Interviewer: What is the target?

Designer: It is a bacterial B12-binding domain-containing protein, and the sequence may cover just one domain.

Interviewer: And where does the binder sit?

Designer: Against a largely hydrophobic helical surface. All structures and effects on binding here are computed, and none has been tested by experiment.

Interviewer: The target sequence is: MAHSSRAVLQGRVLIGTVRGDIHDIGKTLVSILLSANGFQVDDLGVDVSVERFVEEAAAVDADLVCASALLSTTMGDQRKLVAEVRNAGLKAKVLVGGTPVSLAWAREIGADGFAENAVAAVAAAQSALRC

The starting design, a 73-residue minibinder, is: QSPKERRVELLARGLVAIVRILREAGDDDGIRRVIRASRRHIRKNYPKYADDFERYVEEAEKSGEDYEPLLKF

Backbone model:
Amino acid sequence: MAHSSRAVLQGRVLIGTVRGDIHDIGKTLVSILLSANGFQVDDLGVDVSVERFVEEAAAVDADLVCASALLSTTMGDQRKLVAEVRNAGLKAKVLVGGTPVSLAWAREIGADGFAENAVAAVAAAQSALRC
Amino acid sequence: QSPKERRVELLARGLVAIVRILREAGDDDGIRRVIRASRRHIRKNYPKYADDFERYVEEAEKSGEDYEPLLKF
Repeated sequence: MAHSSRAVLQGRVLIGTVRGDIHDIGKTLVSILLSANGFQVDDLGVDVSVERFVEEAAAVDADLVCASALLSTTMGDQRKLVAEVRNAGLKAKVLVGGTPVSLAWAREIGADGFAENAVAAVAAAQSALRC
Repeated sequence: QSPKERRVELLARGLVAIVRILREAGDDDGIRRVIRASRRHIRKNYPKYADDFERYVEEAEKSGEDYEPLLKF
């Protein structure tokens, strides 16, 4: 425990759970793992509107926006988020996850990556930013 | 069990599962980084549970780096 700081340039991530969902355990595990792997993570919490995701991503010049949805009825905000990040001209790549979220869904909405669990989320984040 | 106690319990279960994945991959440095990041998170967001978290981590590290003591939450 010799260090209390580190400077790692993997990228800046915004993460949150979409509006209508208040469970945050999986999102928190993703946040911990991303931080452990050198990402700077800003956690917006739960029940986050698309508008807030976009505003905060612009404000911090985010490299990644990670949106979790735990209900099939809230997944629509992931589609809206992908569209609105693009419409706003942001550099951020959009990753999606959550129990009902599949690779097929991620492809359908045009997300830049998909992760089925927290360990996979690190790989997806690294892959999205390699290009 | 309070809502915060339940959240810490669920986080601990998830962390043990992550450690097992990293151990199978031979990523001991990754385990150390995850545990360090977890300490920071618990201390910041769940300060009432930080002493217990540290005790379980120390117990695991003395007995061979399996973080199953975290399941005591």

How do they meet?

Designer: On the binder's first helix, Arg7 forms a salt bridge with target Asp24, while Leu10, Leu11, Leu15, Ile18 and Ile21 together cover target Ile25, Thr28, Leu29, Leu33 and Val119. On its second helix, Arg33 and Ala37 meet target Ala36, Val34 meets target Leu33, and His41 rests on target Thr28 and Ile32. Each step makes replacements in the working design, the best so far, and is compared with it.

Interviewer: What happens with K72N/F73W?

Designer: Computed binding goes down sharply. Both positions lie in the binder's tail, and neither holds a steady contact before or after. Elsewhere, binder Leu11 loses target Ile25 and binder Val34 loses target Leu33, while binder Ala37 gains target Ile32. The lost packing may contribute.

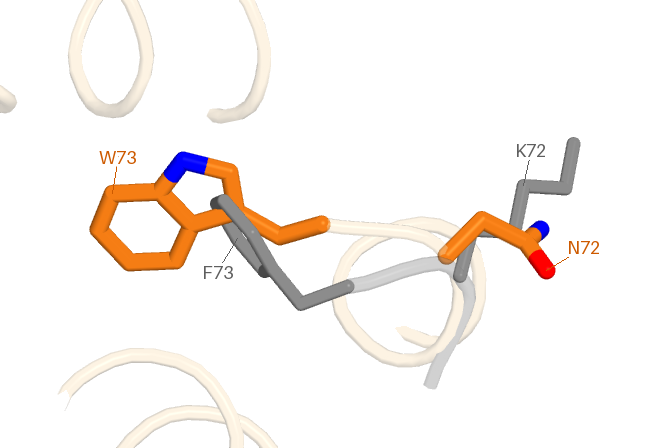
K72N/F73W, with no target residue near enough to draw; close-ups show old side chains in gray, new ones in orange and target residues in blue. Throughout, dashed lines are the polar contacts of just the one model drawn; the text goes by what most predictions agree on, which may be fewer bonds.

Interviewer: And F73W alone?

Designer: Again computed binding goes far down. Like the phenylalanine, the tryptophan finds no lasting partner. Binder Ala37 gains target Ile32, but the contacts don't explain the drop.

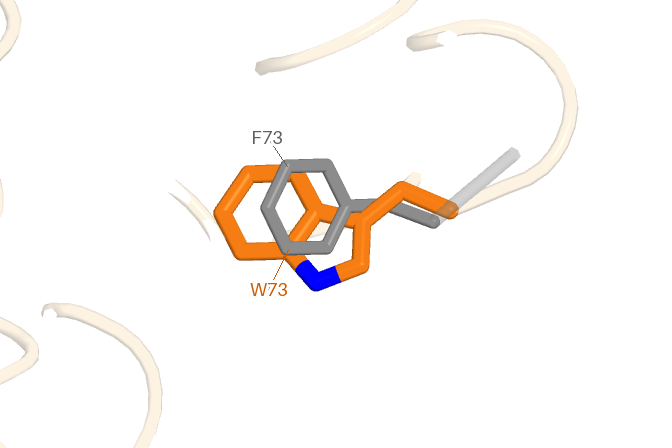
F73W, with no target residue close enough to appear.

Interviewer: What about R33V/K72N?

Designer: Computed binding goes up greatly, and this becomes the working design. Binder Val33 keeps the packing on target Ala36 but gives up arginine's hydrogen bond to that residue's backbone. The pose shifts, binder Leu15 leaves target Leu29, and the tail docks. Its Leu71 makes a backbone-to-backbone hydrogen bond with target Ala118, Phe73 settles against target Gly26 and Val30, and Asn72 brushes the surface. A compact side chain at 33 may permit this seating, though the step can't divide the credit between the replacements.

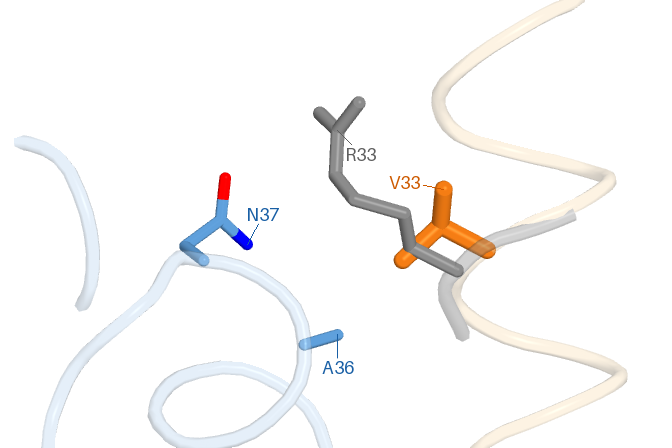
R33V beside target Ala36 and Asn37.

Interviewer: What does F73W do in this setting?

Designer: This time computed binding goes up, and the replacement is carried forward. Phe73 already lies among target Gly26, Val30, Leu95, Gly97, Ala115 and Asn117, with its backbone hydrogen-bonded to Ser68. Tryptophan keeps these and reaches further, to target Ile15, Cys66, Ala67 and Val96 in the strands. Its ring NH also offers a hydrogen bond that phenylalanine cannot, here to the backbone of target Ala115. The larger ring seems to pay off only once the tail is docked.

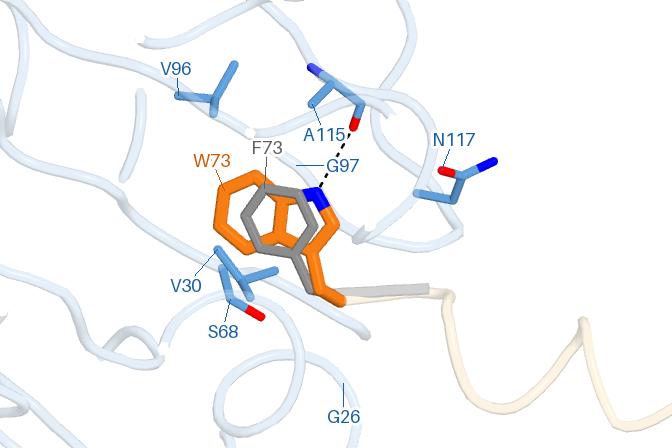
F73W among target Gly26, Val30, Ser68, Val96, Gly97, Ala115 and Asn117.

Interviewer: How does H41Q/L70R fare?

Designer: It sends computed binding down steeply. Binder Gln41 still meets target Thr28 and Ile32. In the tail, Arg70 grazes target Gly26 and Leu29 as leucine does, but no longer Ile25. Binder Ala37 loses target Ala36, while Arg7 gains target Ile25. A charge beside hydrophobic surface could be costly, as could losing the histidine ring.

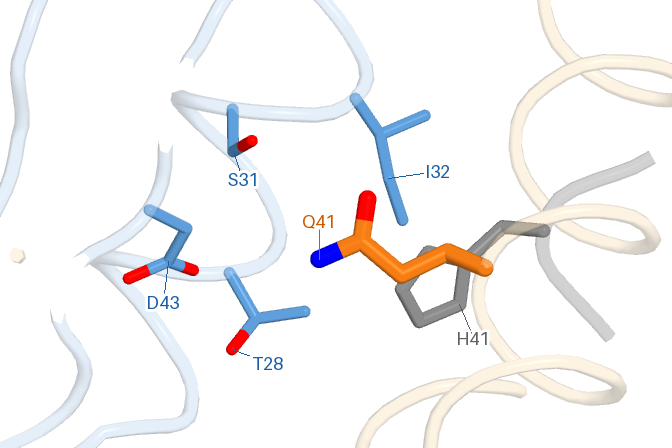
H41Q near target Thr28, Ser31, Ile32 and Asp43.

Interviewer: And V33K?

Designer: Computed binding goes down by a wide margin. Valine packs against target Ala36, whereas lysine hardly reaches it. The pose shifts, and despite some new helix contacts, binder Leu71 loses its bond to target Ala118, Trp73 loses target Gly26, and Leu11 loses target Ile25. Together with the original arginine, this suggests that a long, positive side chain here works against the tail's seating.

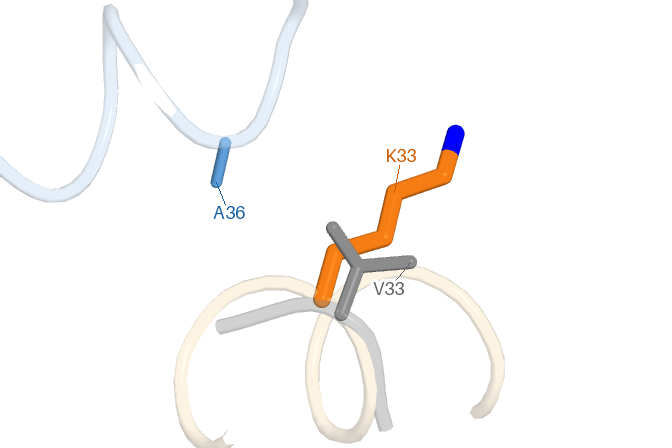
V33K beside target Ala36.

Interviewer: What comes of L11Y/I18H?

Designer: Computed binding goes a long way down, and no reliable pose emerges. In the working design, binder Leu11 covers target Ile25, Thr28 and Leu29, and Ile18 covers target Leu29, Leu33 and Val119. Rigid, more polar rings probably suit this hydrophobic patch poorly, but either replacement could be responsible.

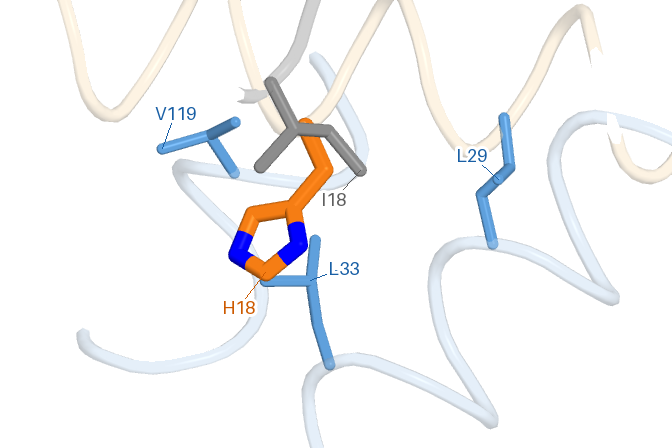
I18H, with the variant overlaid on the earlier pose, near target Leu29, Leu33 and Val119.

Interviewer: What does S38I do?

Designer: It takes computed binding down heavily. On the binder's second helix, serine only skims target Ile32, and isoleucine packs against it. However, neighboring Ala37 loses target Ala36. The added bulk may wedge the helix away, so a new hydrophobic contact need not be a gain.

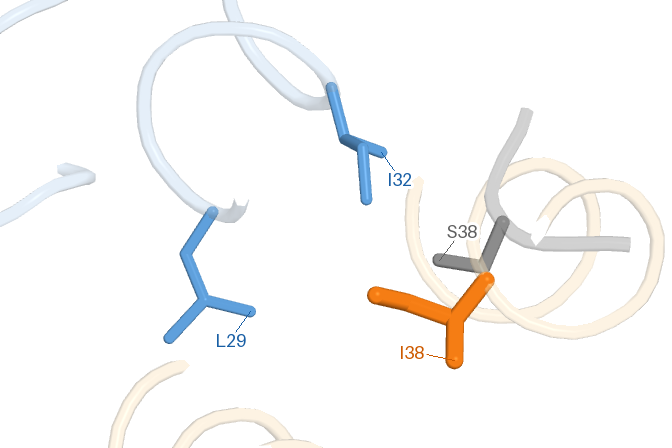
S38I next to target Leu29 and Ile32.

Interviewer: And D66N/W73F?

Designer: Computed binding goes down. Binder position 66, in a loop, has no steady contact either way. Phe73 keeps its backbone bond to target Ser68 but loses the deeper strand contacts and the hydrogen bond to target Ala115. Given the earlier gain from tryptophan alone, the smaller ring is the likely cause.

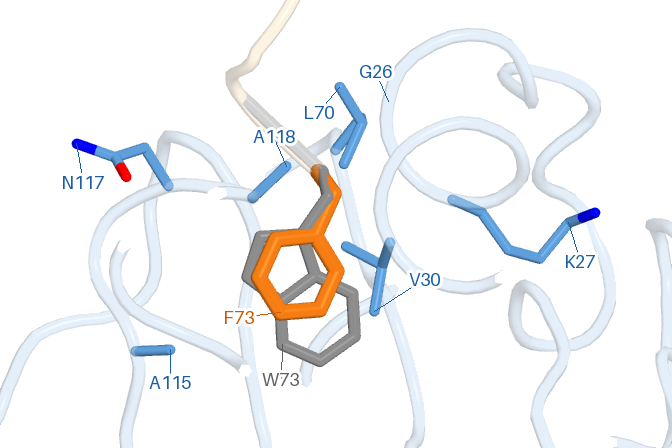
W73F among target Gly26, Lys27, Val30, Leu70, Ala115, Asn117 and Ala118.

Interviewer: What about R7K/L71H?

Designer: With that pair, computed binding goes down markedly. Binder Lys7 preserves the salt bridge to target Asp24 and adds packing on Ile25. Binder His71, though, bonds through its backbone to target Thr99 instead of Ala118. The rearranged tail is a plausible cause, although lysine isn't tested alone.

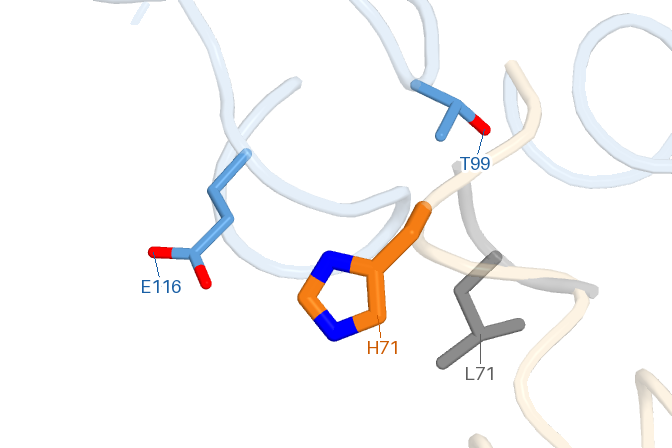
L71H, with the old binder overlaid on the new pose, near target Thr99 and Glu116.

Interviewer: How about L11M/L70Y?

Designer: Here computed binding goes down, though less drastically. Binder Met11 retains target Ile25 and Thr28 but misses Leu29. Binder Tyr70 only brushes target Ile25, Gly26 and Leu29, just as leucine does. Branched leucine may fill position 11 better than flexible methionine, but the two effects aren't separated.

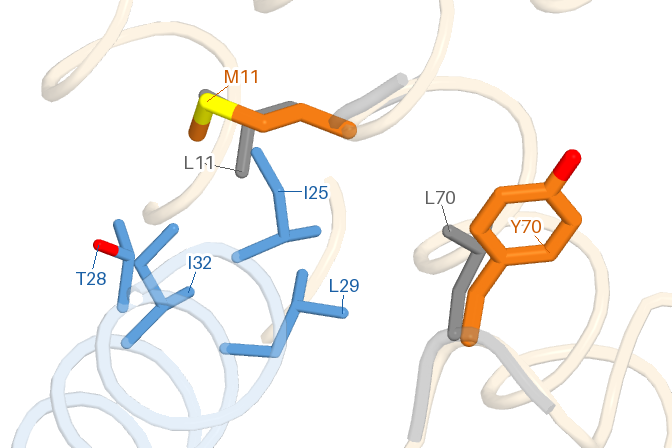
L11M/L70Y with target Ile25, Thr28, Leu29 and Ile32.

Interviewer: What happens with G14Q/V33I?

Designer: Computed binding goes down substantially. On the binder's first helix, Gly14 scarcely meets target Leu29, whereas glutamine packs against Leu29 and Ile25 and hydrogen-bonds to the Ile25 backbone. Yet binder Leu11 loses target Thr28 and Leu29, and Ile21 loses target Val119. Binder Ile33 keeps valine's contact with target Ala36. Glutamine may prop the helices apart, though a cost from isoleucine remains possible.

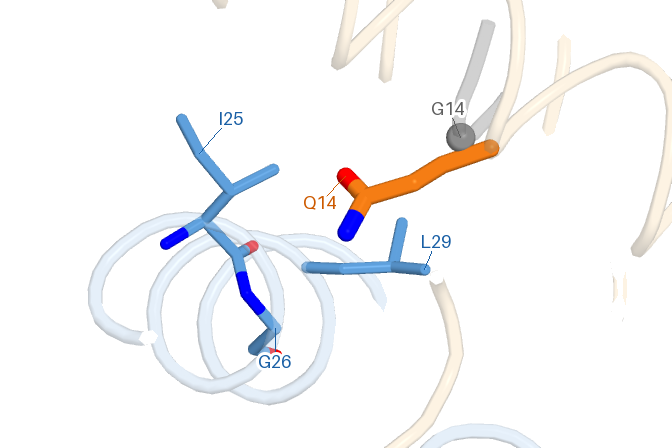
G14Q against target Ile25, Gly26 and Leu29.

Interviewer: And I18V/L71F?

Designer: The result is a large loss, with computed binding going down. Binder Val18 holds target Leu33 but loses Leu29 and Val119. Binder Phe71 rests on target Asn117, and the backbone bond to Ala118 disappears. Binder Arg7 gains target Ile25, but both the helix packing and the tail's attachment are altered, and either could matter.

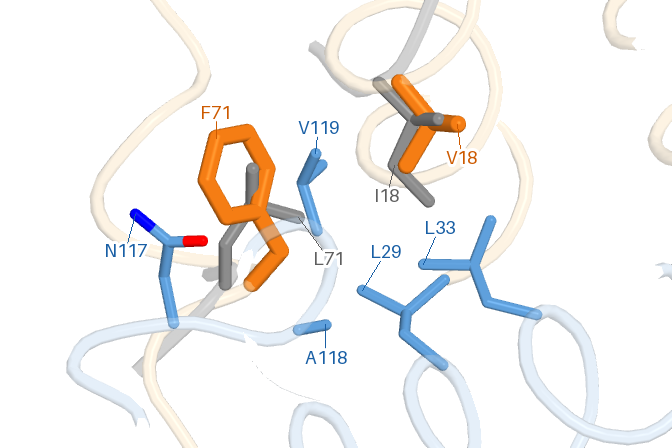
I18V/L71F with target Leu29, Leu33, Asn117, Ala118 and Val119.

Interviewer: What does A37S/L70I change?

Designer: Computed binding stays about level, so the working design stands. Binder Ser37 keeps alanine's contact with target Ala36 and adds a hydrogen bond to the backbone of target Ile32. Binder Ile70 makes the same glancing contacts as leucine, and Arg7 gains target Ile25. The new bond may merely repay the cost of taking a hydroxyl out of water.

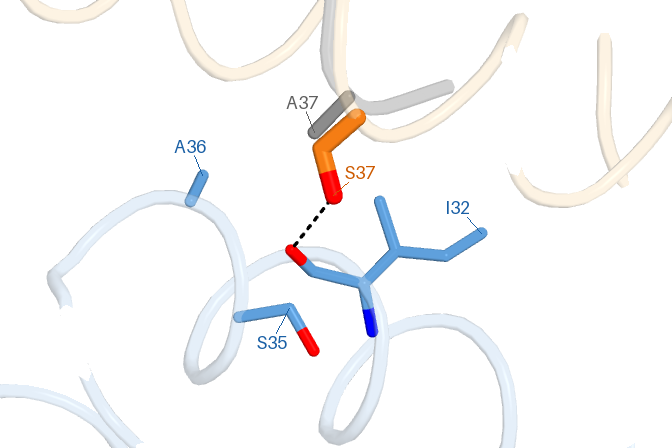
A37S near target Ile32, Ser35 and Ala36.

Interviewer: What about L10F/N72R?

Designer: Computed binding goes down severely, with no dependable pose. Beforehand, binder Leu10 packs on target Ile25, and Asn72 lightly touches target Gly26, Leu70, Thr99 and Glu116. A bulky ring could crowd the helix, or a long charged side chain could unsettle the tail, but there are no new contacts to judge by.

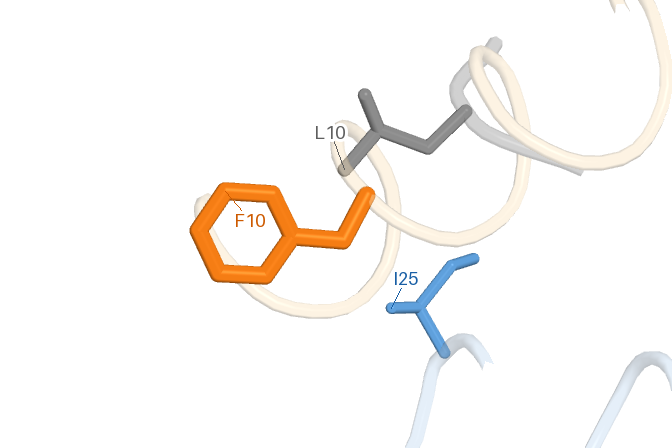
L10F beside target Ile25.

Interviewer: And I21V?

Designer: Down goes computed binding, by a lot, and the pose becomes uncertain. Binder Ile21 packs on target Val119, and valine is just one carbon shorter. That reach may be needed, or the carbon may support the binder's own fold.

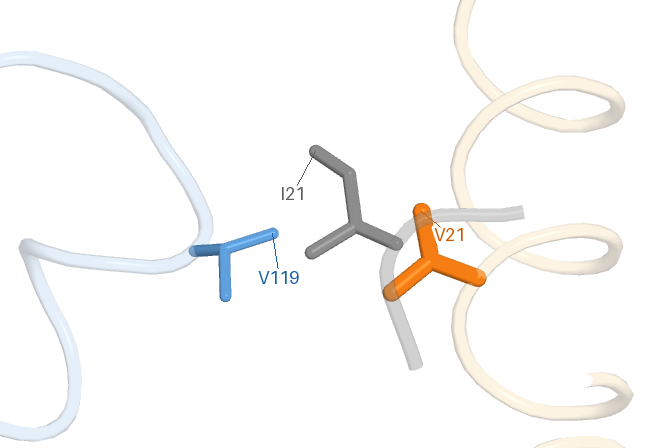
I21V beside target Val119.

Interviewer: How does I18V/L70I fare?

Designer: Computed binding is essentially unchanged, and neither replacement is kept. Binder Val18 loses target Leu29 but holds Leu33 and Val119. Binder Ile70 remains a glancing contact, and Arg7 gains target Ile25. Valine thus looks tolerable at 18, which points toward L71F as the main trouble in the earlier pairing.

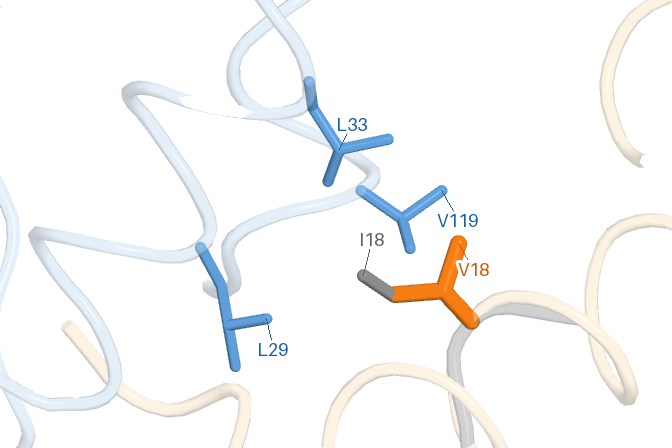
I18V with target Leu29, Leu33 and Val119.

Interviewer: Which design comes out best overall?

Designer: The one carrying R33V/K72N/F73W, with a confidently modeled interface and predicted binding far above the start. Its sequence is: QSPKERRVELLARGLVAIVRILREAGDDDGIRVVIRASRRHIRKNYPKYADDFERYVEEAEKSGEDYEPLLNW

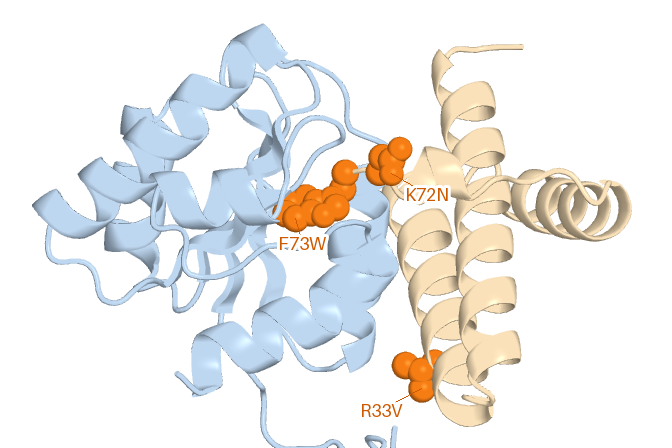
The final complex, with the target in pale blue, the binder in pale orange and side chains that differ from the start as orange spheres.

Interviewer: So what does this target want from a binder?

Designer: The predictions favor two closely seated helices and a docked tail. On the first helix, they favor a positive side chain at 7 facing target Asp24, and aliphatic ones along target Ile25, Leu29, Leu33 and Val119: leucine at 10 and 11, isoleucine or valine at 18, and isoleucine at 21. On the second, they favor valine at 33 and a small residue at 37 against target Ala36, with Val34 and His41 completing the packing.

In the tail, the preferred arrangement has Leu71 bonding through its backbone to target Ala118, Asn72 alongside, and Trp73 reaching the target's strands and hydrogen-bonding to Ala115. Leucine or isoleucine serves at 70.

The predictions argue against a long positive side chain at 33, a large hydrophobic one at 38, and shortening Ile21. Less firmly, because the replacements come in pairs, they discourage bulk at 14, rings at 10, 11, 18 and 71, and arginine at 70 or 72.